# Editing a nanobody against an HTH cro/C1-type protein

The target is an HTH cro/C1-type domain-containing protein from the Microgenomates group, possibly just one domain of it.

Target sequence: MNNKIKWVSHEKLKSDLMKDPEFRREYDALQPEFEIAEQIIKARIERKISQAELAKRMKTGQAVVSRLEGANGSPSLALLKRLARALGIKLQLTIQ

Starting nanobody, numbered sequentially along the chain: EVQLVESGGGLVQAGGSLRLSCVASGITPLSLFMAWYRQPPGNERDWVATILGSSTLYADSVKGRFTVSRDNAKNTLYLQMNSLEPEDTATYYCWDVIRDIWGQGTLVTVSS

The two are predicted to dock like this:
């Protein structure tokens, strides 16, 4: 079985799904959680640490990190601060 | 790292039903944004269904016959397939859209 990247275009899928108004409303409402999840995943992988190691640095459970990376819920600001310290990154909020 | 595993495929006669399952490895919860795709033999992959939170969306070819759902207690994504047709024959894959990971696939064969 071939695992080439041309299975599906992420942009194509999102573009097609966003044509549905109800789906778009739910996606837009959850977009901050998606951005947080994507940035956490990127930052962790760039530093070559596991979910377990990140959780250890944050003094929390691996399930908490896993939920963050799955966009499963709204993290507290306190949790995000601990994550930023554990990864050595700076939190910034952009409102447009 | 997280891996997805599909199961529930098999051989079924036209008009029959199957339920596919997709689980993430370990204790990792499935992301809020999941999809089902299928690849018919000798053809390109086709989108089947998507679930985002409580919202679901289906390809026209399966609308009314397939239902995507999730059981958070079991950390499992389901695809209930009813009124199966030979054209539904394919390898079915689940996709965690947020983590951008795919399962290995499960084969569904619908005989006439």
């Amino acid at each position: 079985m071939n695992n080439k990247i041309k299975w599906v275009s992420h942009e194509k899928l999102k573009s097609d799904l966003m044509k549905d108004p109800e789906f778009r409303r739910e996606y837009d409402a959850l977009q901050p959680e998606f951005e947080i999840a994507e940035q956490i995943i990127k930052a962790r992988i760039e530093r070559k640490i596991s979910q377990a190691e990140l959780a250890k640095r944050m003094k929390t459970g691996q399930a908490v990190v896993s939920r963050l990376e799955g966009a499963n819920g709204s993290p507290s600001l306190a949790l995000l601060k601990r994550l930023a310290r554990a990864l050595g990154i700076k939190l910034q909020l952009t409102i447009q | 790292e997280v891996q997805l595993v599909e199961s529930g495929g098999g051989l079924v006669q036209a008009g029959g039903s199957l339920r596919l399952s997709c689980v993430a490895s370990g204790i990792t919860p499935l992301s809020l944004f999941m999809a089902w795709y299928r690849q018919p033999p000798g053809n390109e992959r086709d989108w089947v269904a998507t679930i985002l939170g409580s919202s679901t969306l289906y390809a026209d070819s399966v609308k009314g016959r397939f239902t995507v759902s999730r059981d958070n207690a079991k950390n499992t994504l389901y695809l209930q397939m009813n009124s199966l047709e030979p054209e539904d024959t394919a390898t079915y894959y689940c996709w965690d859209v947020i983590r951008d990971i795919w399962g290995q696939g499960t084969l569904v064969t619908v005989s006439s």

All structures and binding outcomes here are computed predictions, not measurements.

## CDR2, CDR1 and their neighbours

Q: What do L57R in CDR2 and D100N in CDR3 do to the binder's affinity?

A: Nothing meaningful; predicted affinity holds steady. L57 lies against target L17 and D20. Arginine keeps L17, reaches F23 and forms salt bridges with the acidic D20 and E22. However, N100 gives up the contact with target H10, so gains and losses may cancel. The starting design remains the parent sequence.

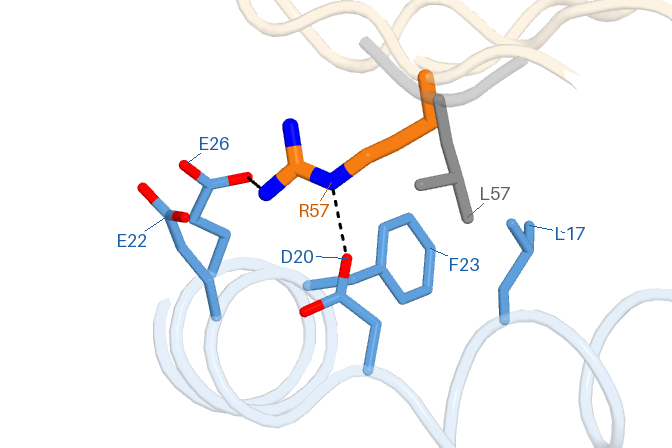
L57R near target L17, D20, E22 and F23, with the old side chain gray, the new one orange and target residues blue. Each close-up shows one of several predicted models, with close polar atoms joined by dashes; the text follows the consensus of the predictions, so the two can differ.

Q: Give me a call on L30I, S31A and F33V, all in CDR1: keep, cut or indifferent?

A: Cut; predicted binding worsens sharply, and the variant cannot be placed reliably on the target. In the parent sequence, binder L30 makes a backbone hydrogen bond to target N72, S31 rests against G70, and F33 meets L17, F23 and Y27. Valine may be too short for that hydrophobic patch, but no edit is tested alone.

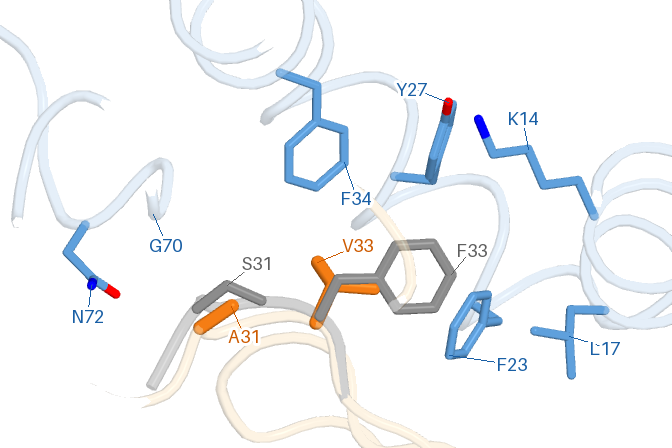
F33V and S31A laid onto the earlier design's pose, near target L17, F23, Y27 and G70.

Q: I only have budget for variants that improve binding. Does P29S with S54D and L57A qualify?

A: It doesn't; predicted binding is flat. In CDR1, serine trades proline's packing against target S66 and R67 for hydrogen bonds to S66. In CDR2, D54 loses the hydrogen bonds to target E26, a fellow acid, and A57 only grazes L17 and F23. The edits are dropped.

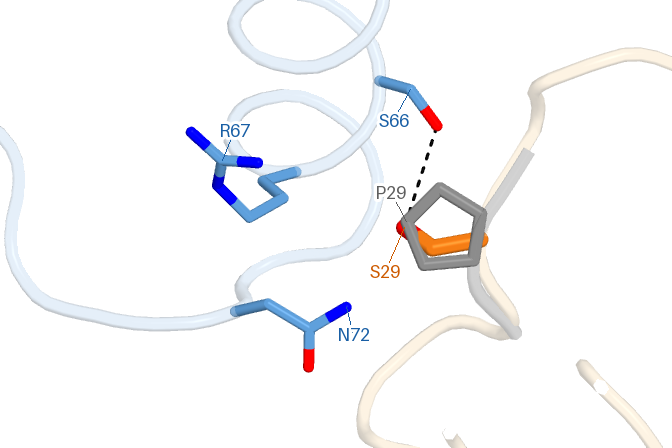
P29S beside target S66, R67 and N72.

Q: Does S54G undermine what the parent sequence does well?

A: No, it is predicted to keep pace. Glycine loses the serine's hydrogen bonds to target E26, while binder S55 settles against that residue. Those bonds appear dispensable, but the edit gains nothing and is not kept.

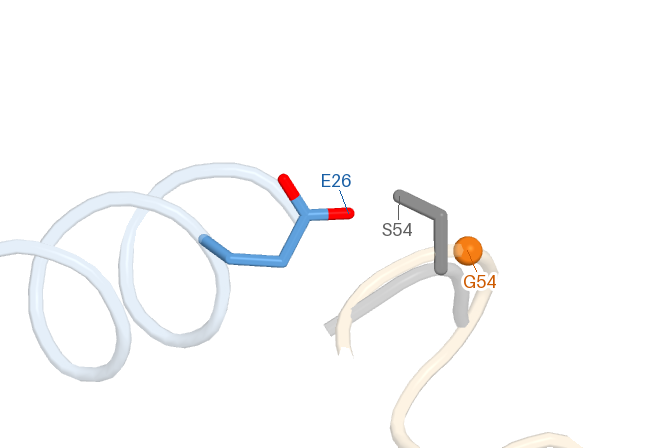
S54G next to target E26.

Q: Do L32A and F33Y in CDR1 leave affinity intact?

A: Yes, predicted affinity is intact. A32 loses leucine's contact with target L30, but keeps the backbone hydrogen bond to G70 and adds contacts with A71 and N72. Y33 still meets target F23 and Y27, exchanging L17 for L13 and F34. Another aromatic ring seems acceptable here. The parent sequence stays as it is.

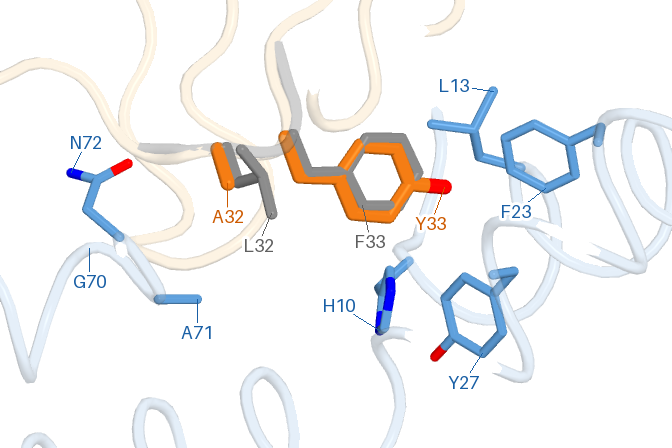
F33Y and L32A among target L13, F23, Y27, G70, A71 and N72.

Q: Assume S55E is introduced in CDR2. Is binding predicted to drop?

A: No, it is predicted to stay level. Serine touches target F23 and hydrogen-bonds to E26. Glutamate loses those bonds and lies along E22, F23 and E26, with its charge close to the like charge of E22. Extra packing may offset the repulsion. It is not carried forward.

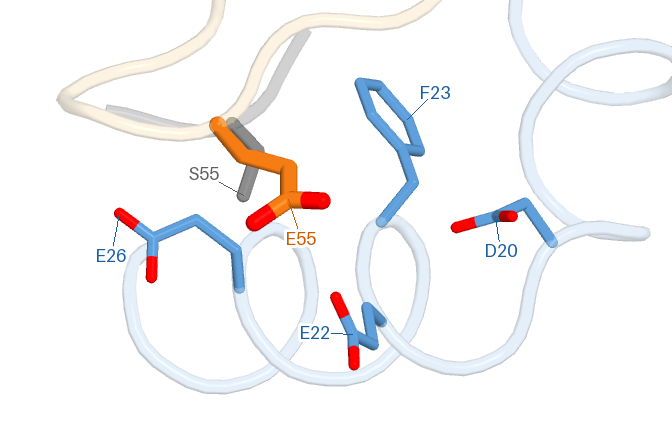
S55E facing target E22, F23 and E26.

Q: What do L52M and S55Y in CDR2 do to affinity?

A: They raise predicted affinity. Flexible M52 touches the same target residues as leucine: F23, E26, Y27 and F34. Y55 gives up the hydrogen bonds to E26, but covers E22, F23 and E26 and hydrogen-bonds to D20. An uncharged ring plausibly suits this acidic, partly aromatic surface, though either edit could supply the gain. Both enter the parent sequence.

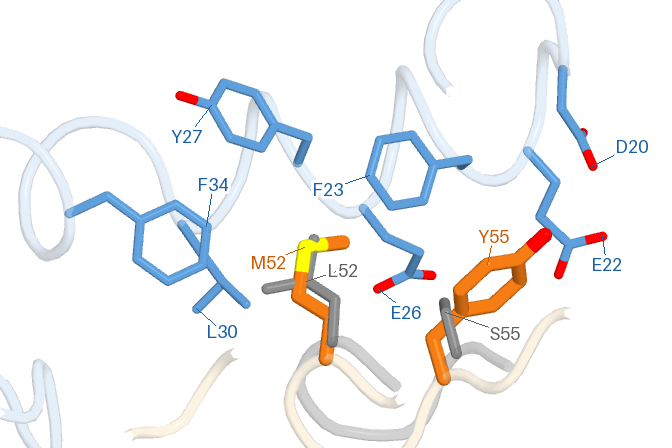
L52M and S55Y against target D20, E22, F23, E26, Y27 and F34.

Q: What is the call on I27L, P29S and L32N in CDR1: keep, cut or indifferent?

A: Keep; predicted binding improves. L27 brushes target Q62 and S66, where isoleucine has no lasting contact. S29 replaces packing against S66 with hydrogen bonds. N32 lets go of target L30, retains F34, G70 and A71, and adds a backbone hydrogen bond to N72.

Polar residues may fit this end of the target's helix better, but the edits share the credit. All join the parent sequence, even though Y55 loses its bond to target D20.

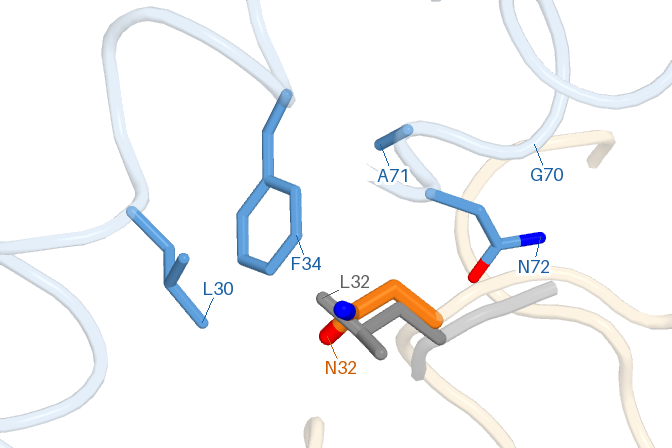
L32N near target L30, F34, G70, A71 and N72.

## CDR3 and the surface around target H10

Q: If only improved binding earns a place, does V97L with R99I qualify?

A: It doesn't; predicted binding goes down. Like valine, L97 touches target H10 and L13 and makes a backbone hydrogen bond to H10. I99 cannot reproduce arginine's hydrogen bond to the backbone of target S66 and only skims I41. Binder E1 also loses its salt bridge with target R44. These lost polar contacts may explain the decline, and both edits are discarded.

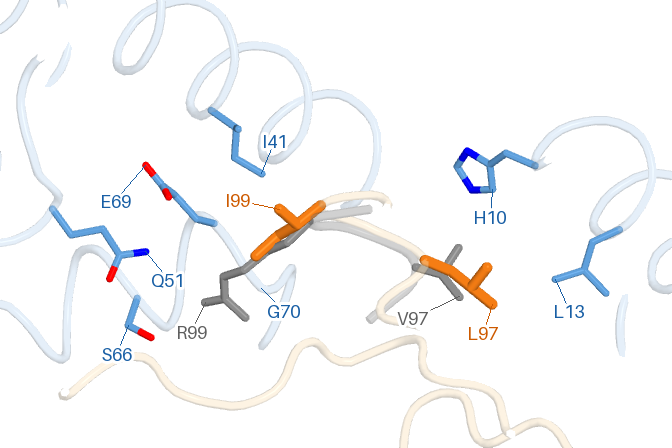
V97L and R99I with target H10, L13, I41 and S66.

Q: Do S31K in CDR1 and I98V and R99Y in CDR3 undermine the parent sequence?

A: Yes, severely: predicted binding falls far, and no dependable bound arrangement emerges. In the parent sequence, S31 sits against target G70, I98 against F34, and R99 bonds to the S66 backbone. Lysine and tyrosine could crowd this region, but the cause cannot be separated out. None is retained.

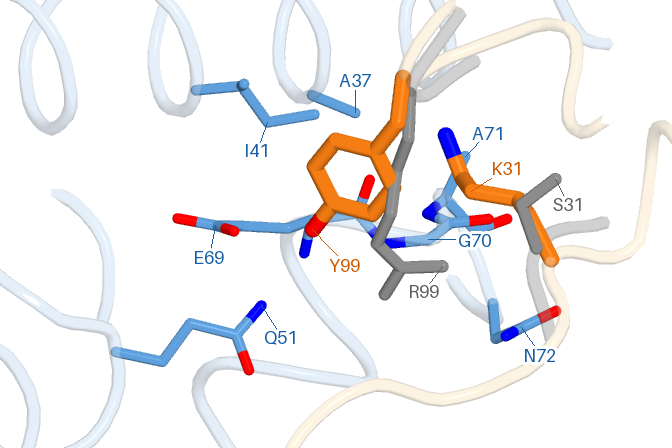
R99Y and S31K laid onto the earlier design's pose, near target I41, E69, G70 and N72.

Q: Does V97Y leave affinity intact?

A: Yes, the modelled affinity is about the same. Tyrosine preserves valine's packing against target H10 and L13 and the backbone bond to H10. This position evidently has room for a larger side chain, which points toward R99I as the likelier cost in the V97L pair. Valine stays.

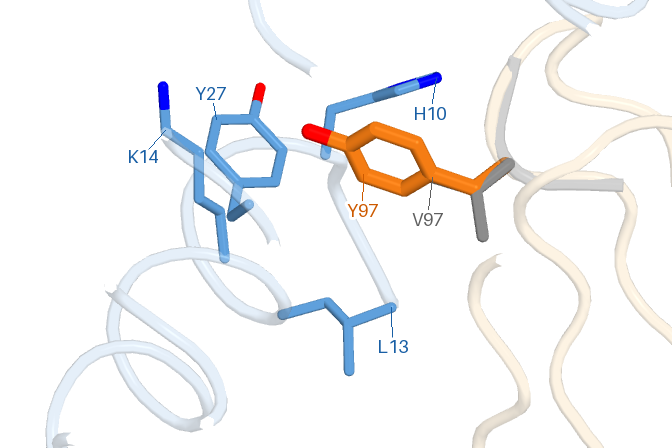
V97Y beside target H10, L13, K14 and Y27.

Q: Assume W95S is introduced in CDR3. Is binding predicted to drop?

A: No, it is predicted to rise. Tryptophan spans target V8, S9, H10 and L13, whereas serine touches only H10 and hydrogen-bonds to it. Around it, binder F33 and V97 shift from target L13 to K14, and framework W47 takes up L13. Removing the bulky ring may let the target's helix seat more comfortably. This edit earns the gain alone and joins the parent sequence.

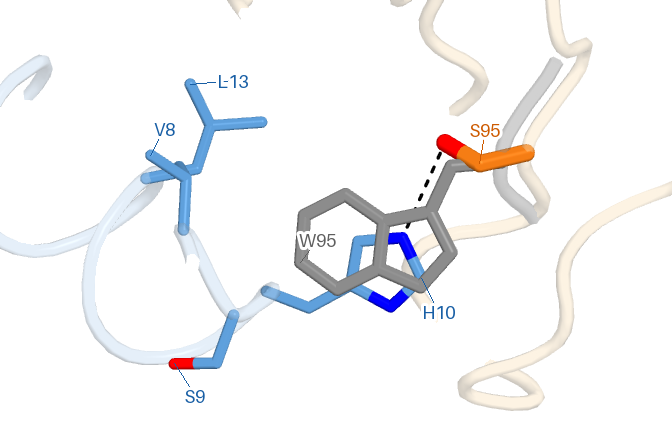
W95S near target V8, S9, H10 and L13.

Q: What does D100I do to affinity?

A: It lowers predicted affinity. Aspartate now hydrogen-bonds to target H10; isoleucine can only lean against it, and binder S95 loses its packing there too. The histidine seems to prefer a polar partner in this arrangement. The earlier neutral trial containing D100N began from a design without this bond. D100 stays.

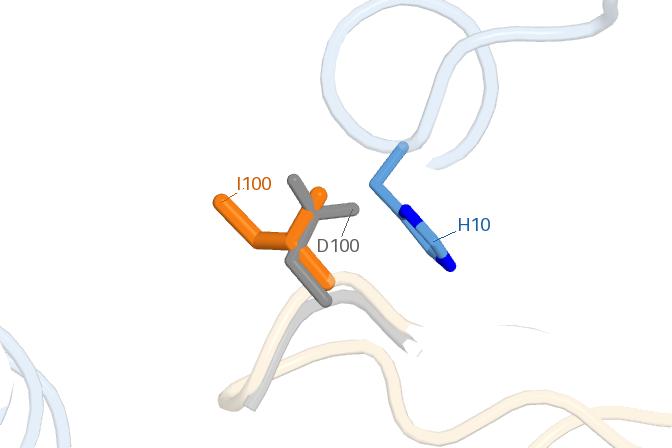
D100I next to target H10.

## The CDR loops along the target's helices

Q: Give me a call on S29R in CDR1: keep, cut or indifferent?

A: Indifferent; predicted binding is flat. Arginine loses serine's side-chain hydrogen bond to target S66 but retains the backbone one, suggesting the hydroxyl is not essential. The parent sequence is unchanged.

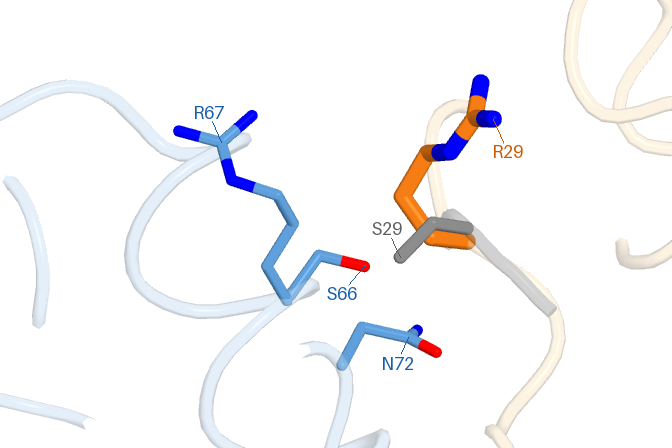
S29R near target S66, R67 and N72.

Q: On a budget for improvements only, does L57W in CDR2 with I98P in CDR3 qualify?

A: It doesn't; binding is expected to weaken. L57 only grazes target L17 and D20. Tryptophan moves onto E22, F23 and E26, while binder Y55 loses E22 and F23, so the rings may compete for one surface. P98 keeps isoleucine's contact with target F34, but binder N32 loses its own, and proline may constrain the loop. Either edit could be responsible, and both are dropped.

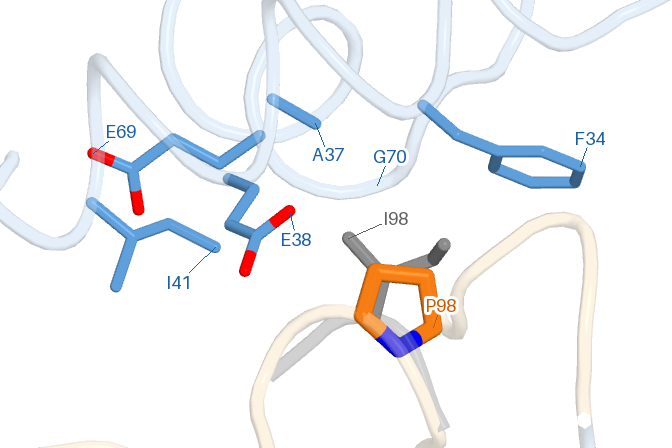
I98P near target F34, A37, E38 and I41.

Q: Does L30F in the binder's CDR1 undermine the parent sequence?

A: Yes, it is predicted to weaken binding. Leucine and phenylalanine both make just a backbone hydrogen bond to target N72, so the contacts do not explain the loss. An effect on the loop's shape is possible. Leucine stays.

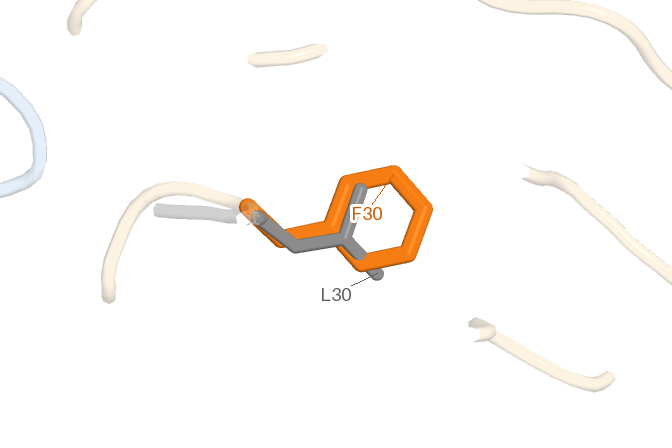
L30F in the binder, with no target residue close enough to be drawn.

Q: Do S31N in CDR1 and T50W in CDR2 leave affinity intact?

A: No, predicted affinity drops steeply. N31 still rests against target G70, and W50 adds F23 to threonine's contact with L17. However, binder F33 loses target K14, Y55 loses F23, and S95 loses its packing against H10. The large ring may displace its neighbours, though asparagine could also contribute. Neither is kept.

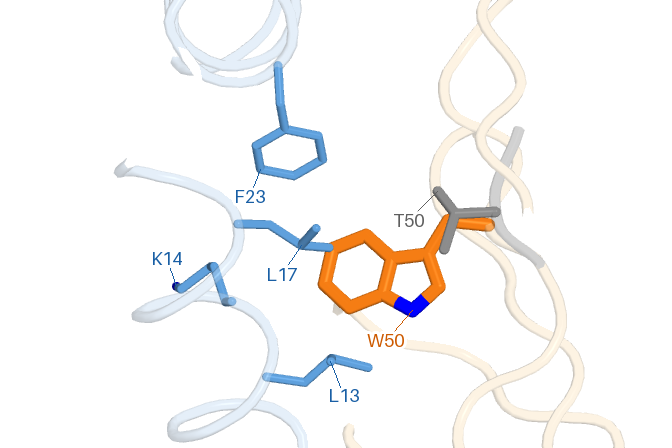
T50W among target L13, K14, L17 and F23.

Q: Assume S29V and F33I are introduced in CDR1, with I101L in CDR3. Is binding predicted to drop?

A: Yes, it is predicted to drop. V29 keeps the backbone bond to target S66 and trades the side-chain bond for packing against S66 and R67. Residue 101 only brushes target H10 either way. I33 holds target Y27 and F34 but loses K14 and F23, making the missing ring a plausible, unproven cause. The parent sequence stands.

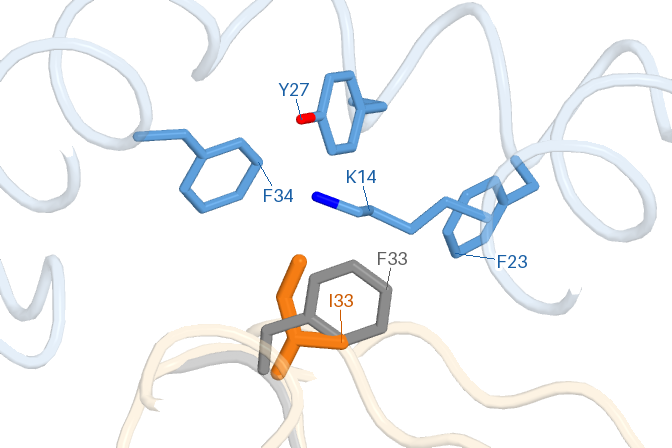
F33I facing target K14, F23, Y27 and F34.

## The whole interface

The best design overall carries I27L, P29S, L32N, L52M, S55Y and W95S. It is predicted to bind far better than the start, with a confidently modelled interface.

Final sequence: EVQLVESGGGLVQAGGSLRLSCVASGLTSLSNFMAWYRQPPGNERDWVATIMGSYTLYADSVKGRFTVSRDNAKNTLYLQMNSLEPEDTATYYCSDVIRDIWGQGTLVTVSS

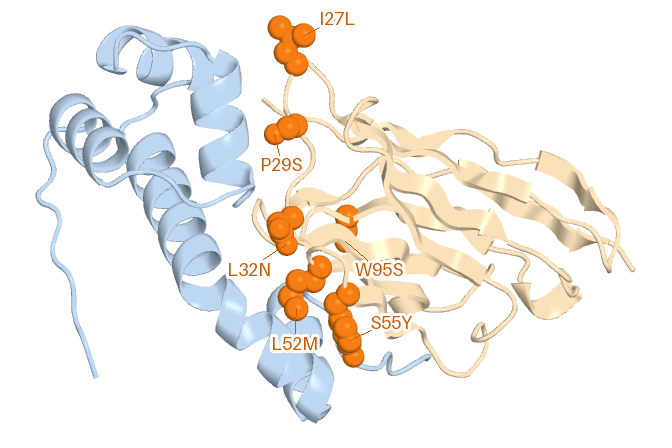
The whole final complex, with the target pale blue, the binder pale orange and side chains that differ from the start as orange spheres.

Q: What does this target want from a binder?

A: The predictions favor hydrophobic cover for target F23, Y27 and F34, supplied by an aromatic residue at binder position 33, methionine at 52 and isoleucine at 98. Tyrosine at 55 extends that cover over target E22 and E26, and framework W47 meets L13 and L17.

At target H10, they favor small or polar partners that can hydrogen-bond: binder S95 and D100. Along target S66 to N72, they favor CDR1 backbone hydrogen bonds, with binder L30, S31 and N32 in place and R99 reaching the S66 backbone. Binder positions 29, 54 and 97 tolerate some variation.

They disfavor tryptophan at 95, isoleucine at 100 and phenylalanine at 30, each tested alone. Evidence from combined edits also cautions against replacing S31 or R99, removing the ring at 33, putting proline at 98, or adding tryptophan at 50 or 57.